# Reading a nanobody interface on a DUF952 protein

The target was a DUF952 domain-containing protein from the fungal order Diaporthales. Its site combined helical segments, a strand histidine and loops, one of them rich in aspartate and proline.

Target sequence: MPAPSVLPEFVYKIVDSAPPSPLPRVFPPSDLDKQDGFIHLSTGRQVPITAGLFFASHTTLWLIKIRLAALTAEPATGNMVKWDDPPNDNDGCPHLYGNFGAVEVDSVQEFERKTGCSAGGYGQDEEWKDVFAASKWLE

Starting nanobody (VHH), 116 residues: QLQLVESGGGLVQAGGSLRLSCTASGSSEVMGWFRQGPGKEREFVAVINMNSGYTYYVDSVKGRFTISRDNAKNTLYLQMNSLKSEDTAVYYCAADPRSIYYYDYWGKGTRVTVSS

The predicted pose of the binder on its target:
């Protein structure tokens, strides 16, 4: 699949537990990343979709904001980013063949969504798409 | 091994409606619909988290198509209203994504033809 005609400055890793602080030189891949042989990343536009599909039961997520150009800035790493899966009207999902860590990361942001109604009735849970739509940090 | 069988395709006039079904041989947390028109690449249509009910649609079908499920029957539905000629395609059911658009299991498809 082709890369986007205009590459984004940042891509994101969504995790469901607080990343180590300080971040390690090599961030540990998830079980899915290990199984697939690449690290699953998301563009800013893709984050709300991924969170809604795969993290709907979670009330806290962390996004690791990664400088895309930094992933391949050092040829000795052997890192490669492929833009896999055909989009309808969107670009593919970024897949990192290799590793990332503290050197490539711009910042980390925690996100929470509100759930339930404390008065014993059913309130509407916030959806991840709305939480992320309010963020100016997510590009 | 999850098996997916689509049904409900057919010939319909523009402006009409069809309902597609996809029956799975077992449970899956995330299922979706894709389509491939003549001479085109396969494209995403809609997806649902079967447990939470979260849905996401491609813009071109929002307001016209509704994805839904019946977990007791392991069945996914796509209600297609206000059909247009550009909706003509083979529609595929997909399950167990590794990413938004990459799925492990696919049905063989059901053909939808929208005539003017």
């Amino acid at each position: 699949m082709p890369a986007p005609s205009v590459l984004p400055e940042f891509v994101y890793k969504i995790v469901d537990s607080a990343p180590p602080s300080p971040l390690p030189r090599v961030f540990p891949p998830s079980d899915l990343d290990k199984q697939d042989g690449f690290i699953h990343l998301s563009t800013g536009r893709q984050v709300p979709i991924t969170a809604g599909l795969f993290f709907a039961s979670h009330t806290t997520l962390w996004l690791i904001k990664i400088r895309l150009a930094a992933l391949t800035a050092e040829p000795a790493t052997g890192n490669m980013v492929k833009w896999d899966d055909p989009p309808n009207d969107n670009d593919g999902c970024p897949h990192l063949y290799g590793n990332f860590g503290a050197v490539e990361v711009d910042s980390v942001q925690e996100f929470e969504r509100k759930t339930g109604c404390s008065a014993g009735g059913y309130g509407q849970d916030e959806e991840w798409k709305d939480v992320f739509a309010a963020s100016k940090w997510l590009e | 091994q999850l098996q997916l069988v689509e049904s409900g395709g057919g010939l319909v006039q523009a402006g009409g409606s069809l309902r597609l079904s996809c029956t799975a041989s077992g449970s899956s947390e995330v299922m979706g619909w894709f389509r491939q028109g003549p001479g085109k690449e396969r494209e995403f249509v809609a997806v649902i988290n079967m447990n939470s009910g979260y849905t996401y649609y491609v813009d071109s079908v929002k307001g016209r198509f509704t994805i839904s499920r019946d977990n007791a029957k392991n069945t996914l539905y796509l209600q297609m209203n206000s059909l247009k000629s550009e909706d003509t395609a083979v529609y595929y059911c997909a399950a167990d994504p590794r990413s938004i658009y990459y799925y492990d299991y696919w049905g063989k498809g059901t053909r939808v033809t929208v005539s003017s």

All structures and outcomes here were predicted by computation, and none was tested experimentally. Numbering runs sequentially along each chain and follows no antibody scheme. Each trial made one substitution in the binder and was compared with the reference, meaning the best design up to that point.

## The CDR3 loop

All told, the I100H variant was predicted to bind about as well as the starting design. Binder I100 had rested against target Q46, I49 and L53. In a different pose, the histidine lay against target L32 and D36 and hydrogen-bonded to D36. Because the pose changed, the tie did not show that the two side chains could do the same job. The reference kept I100.

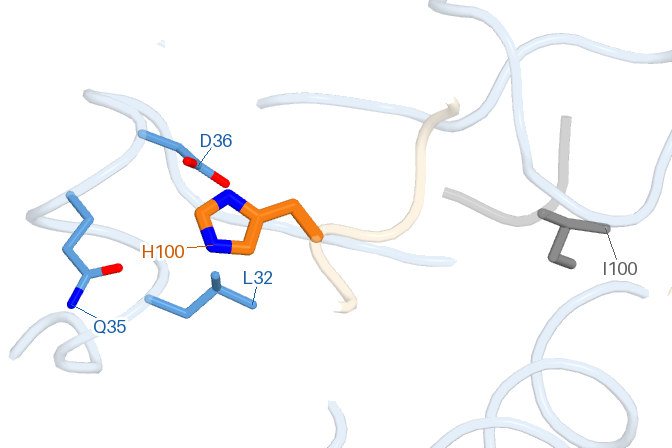
I100H near target L32, Q35 and D36, with the old binder laid onto the new pose, the old side chain gray, the new one orange and target residues blue. Dashes in these pictures mark polar contacts in a single prediction; the discussion ignores those that don't recur across predictions.

The R98N variant was expected to lose a great deal of affinity. Binder R98 had formed a salt bridge with target D36 and a backbone hydrogen bond to target H40. Asparagine is shorter and uncharged, so loss of the bridge was a plausible cause, but the variant could not be placed reliably on the target. R98 stayed.

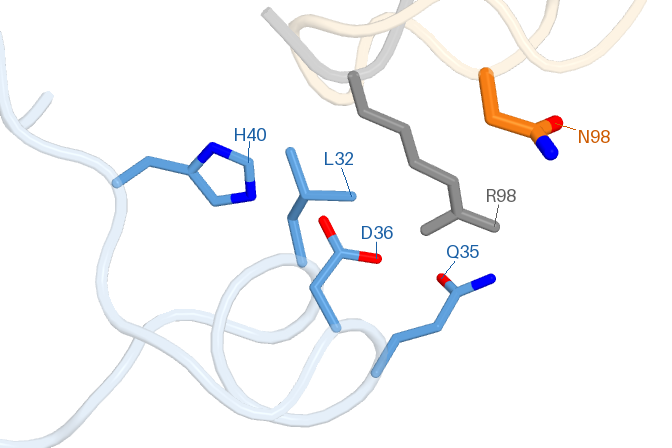
R98N laid onto the earlier design's pose, beside target L32, Q35, D36 and H40.

For Y101V, the prediction was much worse binding. Binder Y101 had lain against target D85 and C93, whereas the valine variant gave no trustworthy arrangement. A small branched side chain probably could not span the loop surface that the ring covered, and the tyrosine remained.

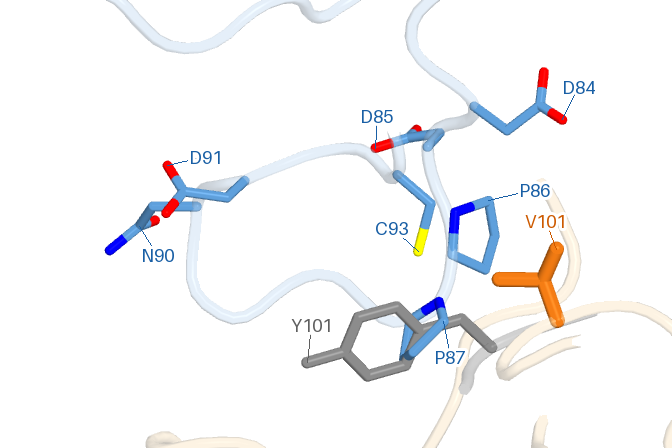
Y101V beside the target loop containing D84, D85, P86, P87 and C93.

With S99E, predicted affinity improved greatly over the reference. Binder S99 had hydrogen-bonded to target D85. The longer glutamate reached target H40 and H95, hydrogen-bonding to both and also touching C93. Histidines can donate hydrogen bonds to a carboxylate, and this apparently outweighed the nearby like charge of target D85. Elsewhere, binder Y56 gained a hydrogen bond to target N90, while binder R98 lost its packing against target D36 and its backbone bond to H40. S99E was carried forward.

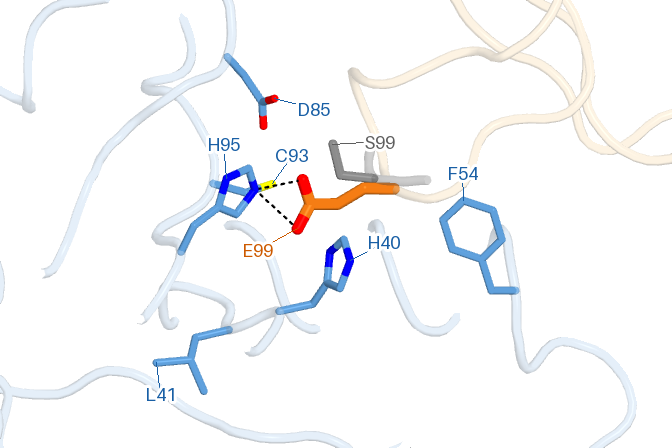
S99E among target H40, D85, C93 and H95.

## The helical patch from target R45 to F54

When Y56R was introduced, the modelled complex was far weaker. Binder Y56 had leaned on target I49 while hydrogen-bonding to target N90, and no dependable pose emerged with arginine. A flexible, charged side chain may have been a poor replacement for a ring on this nonpolar surface. The reference was unchanged.

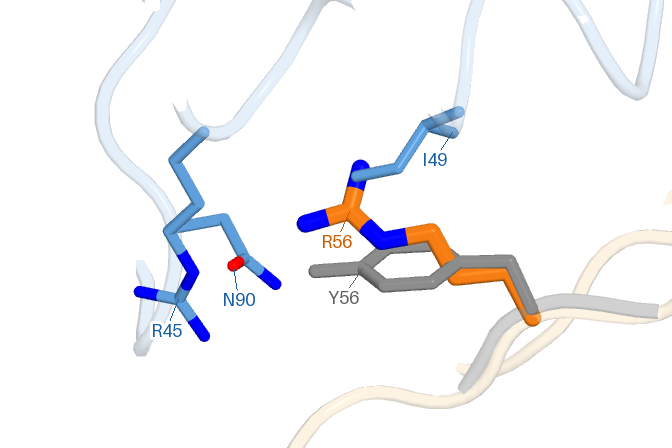
Y56R laid onto the earlier design's pose, near target R45, I49 and N90.

P97A, when placed in the reference, shifted predicted binding favorably. Alanine touched target F54 just as proline had, so that contact alone did not explain the gain. Nearby, binder V30 came against target F54, and binder R98 recovered its packing against target D36. Removing proline's backbone constraint perhaps let the loop settle more closely. The reference now carried P97A/S99E.

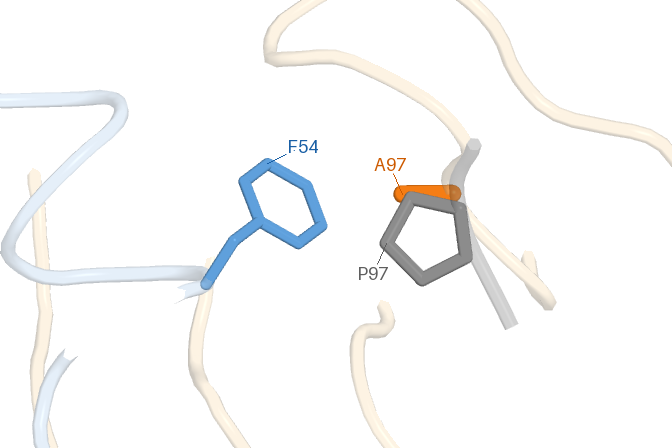
P97A next to target F54.

Overall, the V47F variant was predicted to bind much more weakly. Binder V47, a framework residue, had sat against target L53, and with phenylalanine the binder's placement became uncertain. Both side chains are hydrophobic, which suggested that the ring was too bulky for the space. V47 was retained.

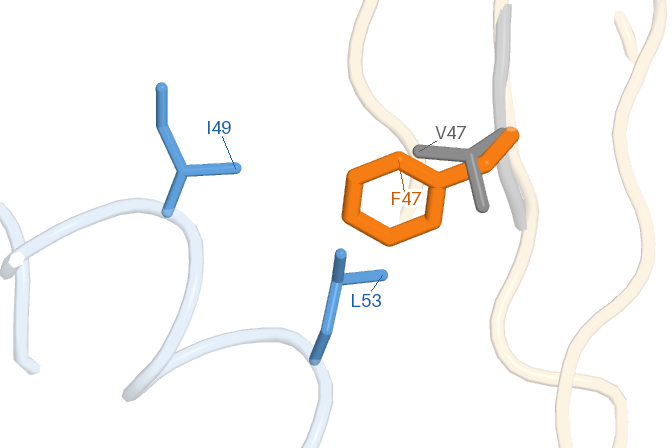
V47F laid onto the earlier design's pose, with target I49 and L53.

## CDR3 around the target histidines and acidic loop

The R98I variant was expected to lose affinity. Binder R98 had contacted target L32 and D36, with a salt bridge to the aspartate, and isoleucine kept only the L32 contact. Binder I100 also left target C93, although binder Y101 picked up target N90. As with asparagine earlier, the missing reach and positive charge offered a likely explanation. The substitution was dropped.

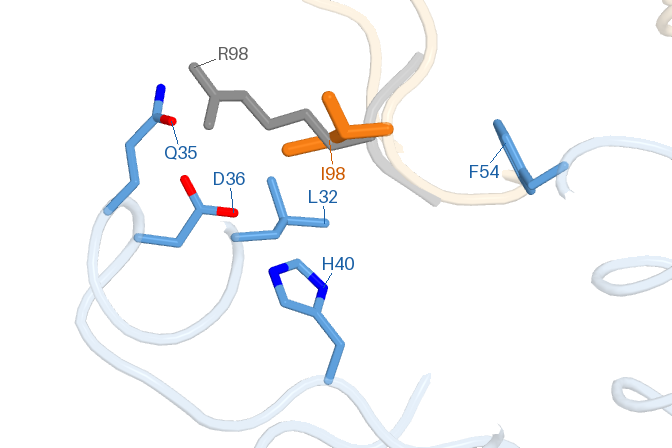
R98I near target L32, Q35, D36, H40 and F54.

The verdict on E99Y was far poorer predicted binding. Tyrosine fitted against target H40, T50 and C93 and hydrogen-bonded to target S42, but it gave up the glutamate's hydrogen bonds to target H40 and H95. Neither the new contacts nor removal of the like charge beside target D85 compensated. Together with the serine comparison, this pointed to the histidine bonds as the main value of binder E99, which stayed.

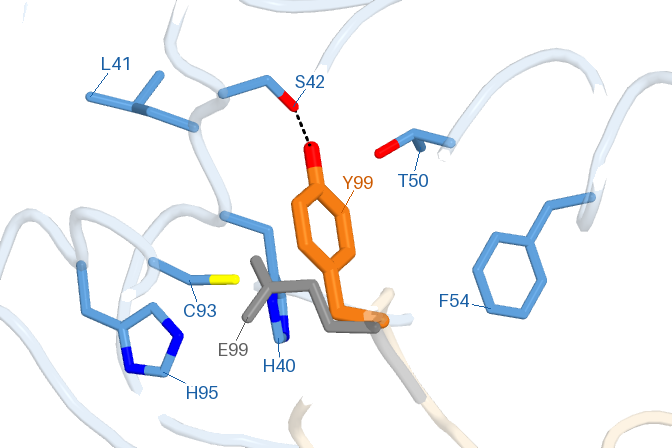
E99Y among target H40, S42, T50, C93 and H95.

With I100L, computed affinity fell below that of the reference. Binder I100 had touched target Q46, I49 and C93, while leucine reached only I49. The two side chains are isomers, but isoleucine branches closer to the backbone, and that shape seemed to fill this spot better. I100 was kept.

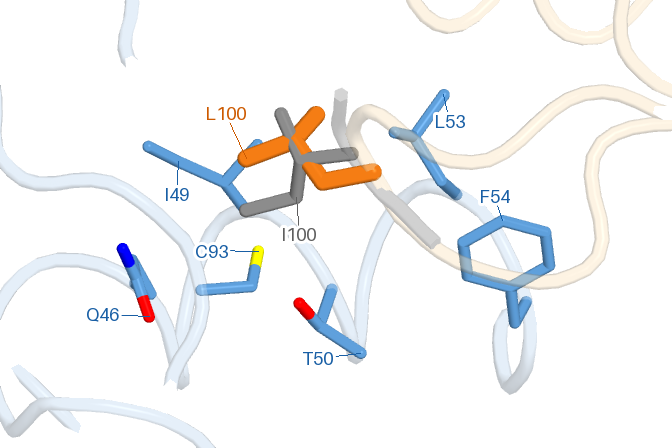
I100L with target Q46, I49, T50, L53 and C93.

When Y102L was introduced, the predicted complex was much weaker. Binder Y102 had rested on target F38, whereas leucine merely grazed target D36 and D85, and the pose shifted. New contacts appeared elsewhere, but binder A97 left target F54, binder R98 lost packing against target D36, and binder E99 lost its hydrogen bond to target H40. The F38 contact may therefore have helped hold the whole loop in place. Leucine was not adopted.

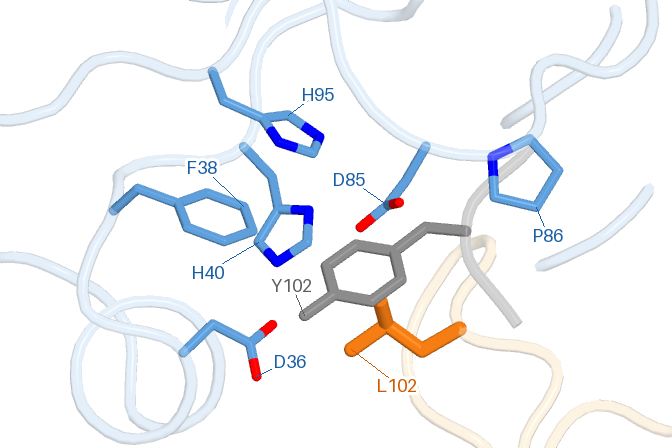
Y102L near target D36, F38, H40, D85 and H95.

Y101K, placed in the reference, shifted modelled binding sharply for the worse. Binder Y101 had covered target D85, G92 and C93. Lysine only brushed D85 in a shifted pose, and binder I100 lost touch with target C93. Opposite charges did not guarantee a salt bridge. Taken with valine, the result suggested that this position needed the ring's broad surface, and Y101 remained.

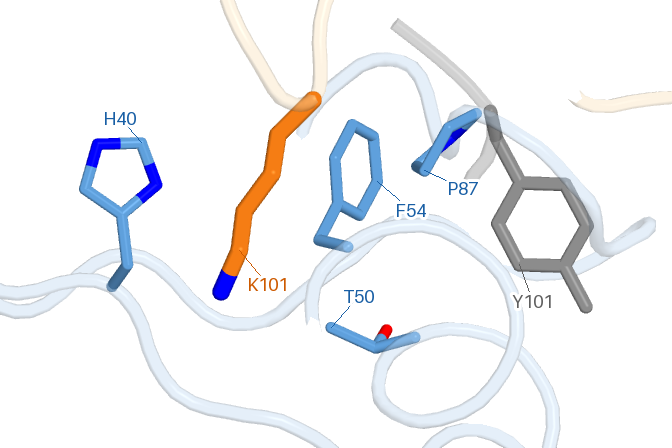
Y101K with the old binder laid onto the new pose, showing target H40, T50, F54 and P87.

All told, the Y102R variant was predicted to bind more strongly. Arginine preserved the tyrosine's contact with target F38 and added packing against target H95, salt bridges with target D84 and D85, and a hydrogen bond to the D84 backbone. Binder R98 lost its packing against target D36. Unlike leucine, arginine apparently had the length to lie along F38 while bringing a positive charge to the acidic loop. Y102R joined the reference.

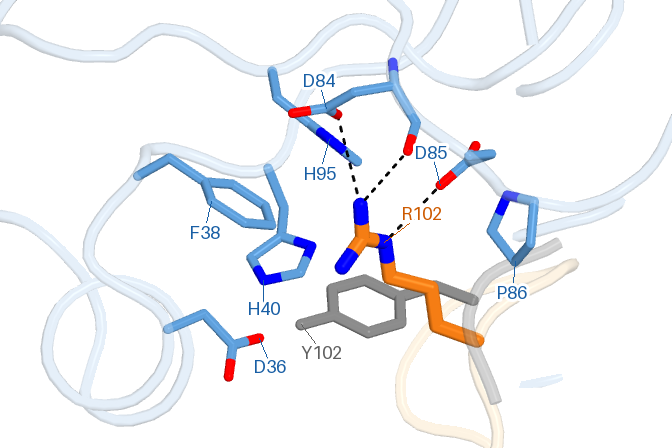
Y102R among target F38, D84, D85 and H95.

## The CDR2 flank

The Y54E variant was expected to lose much of the reference's affinity. Binder Y54 had spread across target I49, G52 and L53. Glutamate kept only G52 of these and came up against the like charge of target E127. Binder Y56 gained contact with target L53 but lost a hydrogen bond to target R45, and binder R102 lost its bridge to target D84. Lost nonpolar cover and charge repulsion probably both contributed. Y54 stayed.

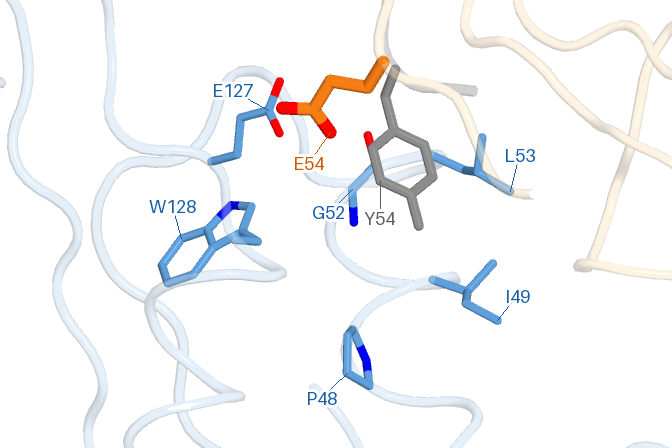
Y54E near target I49, G52, L53 and E127.

For Y56V, the prediction came down to much worse binding. Valine still touched target I49 but could not make the tyrosine's hydrogen bond to target R45, and binder Y54 slipped off target I49. Since arginine had also fared badly here, the position seemed to favor a ring and a hydroxyl together. The reference kept Y56.

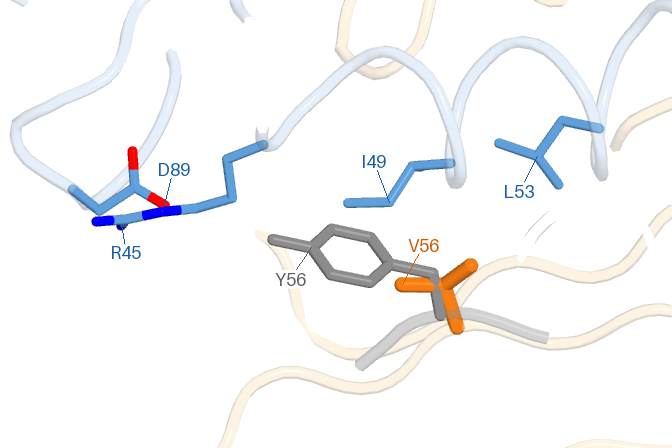
Y56V with target R45, I49, L53 and D89.

## The whole interface

The best design of the series was P97A/S99E/Y102R. It was predicted to bind far better than the start, and its interface was modelled with confidence.

Final sequence: QLQLVESGGGLVQAGGSLRLSCTASGSSEVMGWFRQGPGKEREFVAVINMNSGYTYYVDSVKGRFTISRDNAKNTLYLQMNSLKSEDTAVYYCAADAREIYRYDYWGKGTRVTVSS

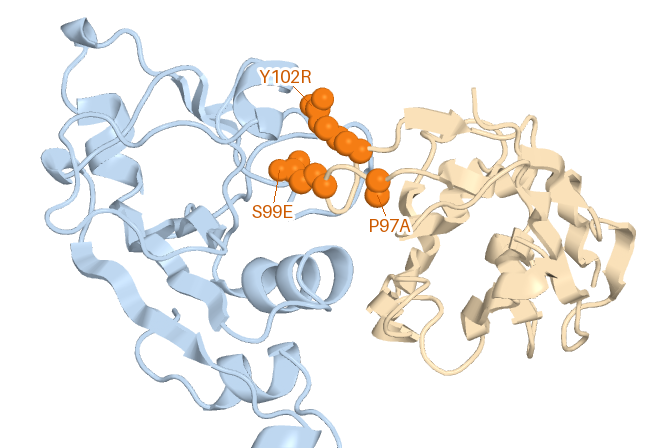
The final complex, with the target pale blue, the binder pale orange and the side chains of P97A/S99E/Y102R as orange spheres.

At the polar part of the site, the predictions favored a glutamate at binder position 99 to hydrogen-bond with target H40 and H95, and an arginine at 102 to cover target F38 and pair with target D84 and D85. Around these, they preferred the binder to have alanine at 97, isoleucine at 100 and tyrosine at 101. Arginine was the best residue tried at binder 98, although in the final model it only lay against target L32.

Along the target helix bearing I49 and L53, the predictions favored a compact valine at binder 47 and tyrosines at 54 and 56. The binder changes to avoid were extra bulk at 47, shorter neutral side chains at 98 or 102, an aromatic ring at 99, and the small or charged replacements tried for the tyrosines at 54, 56 and 101.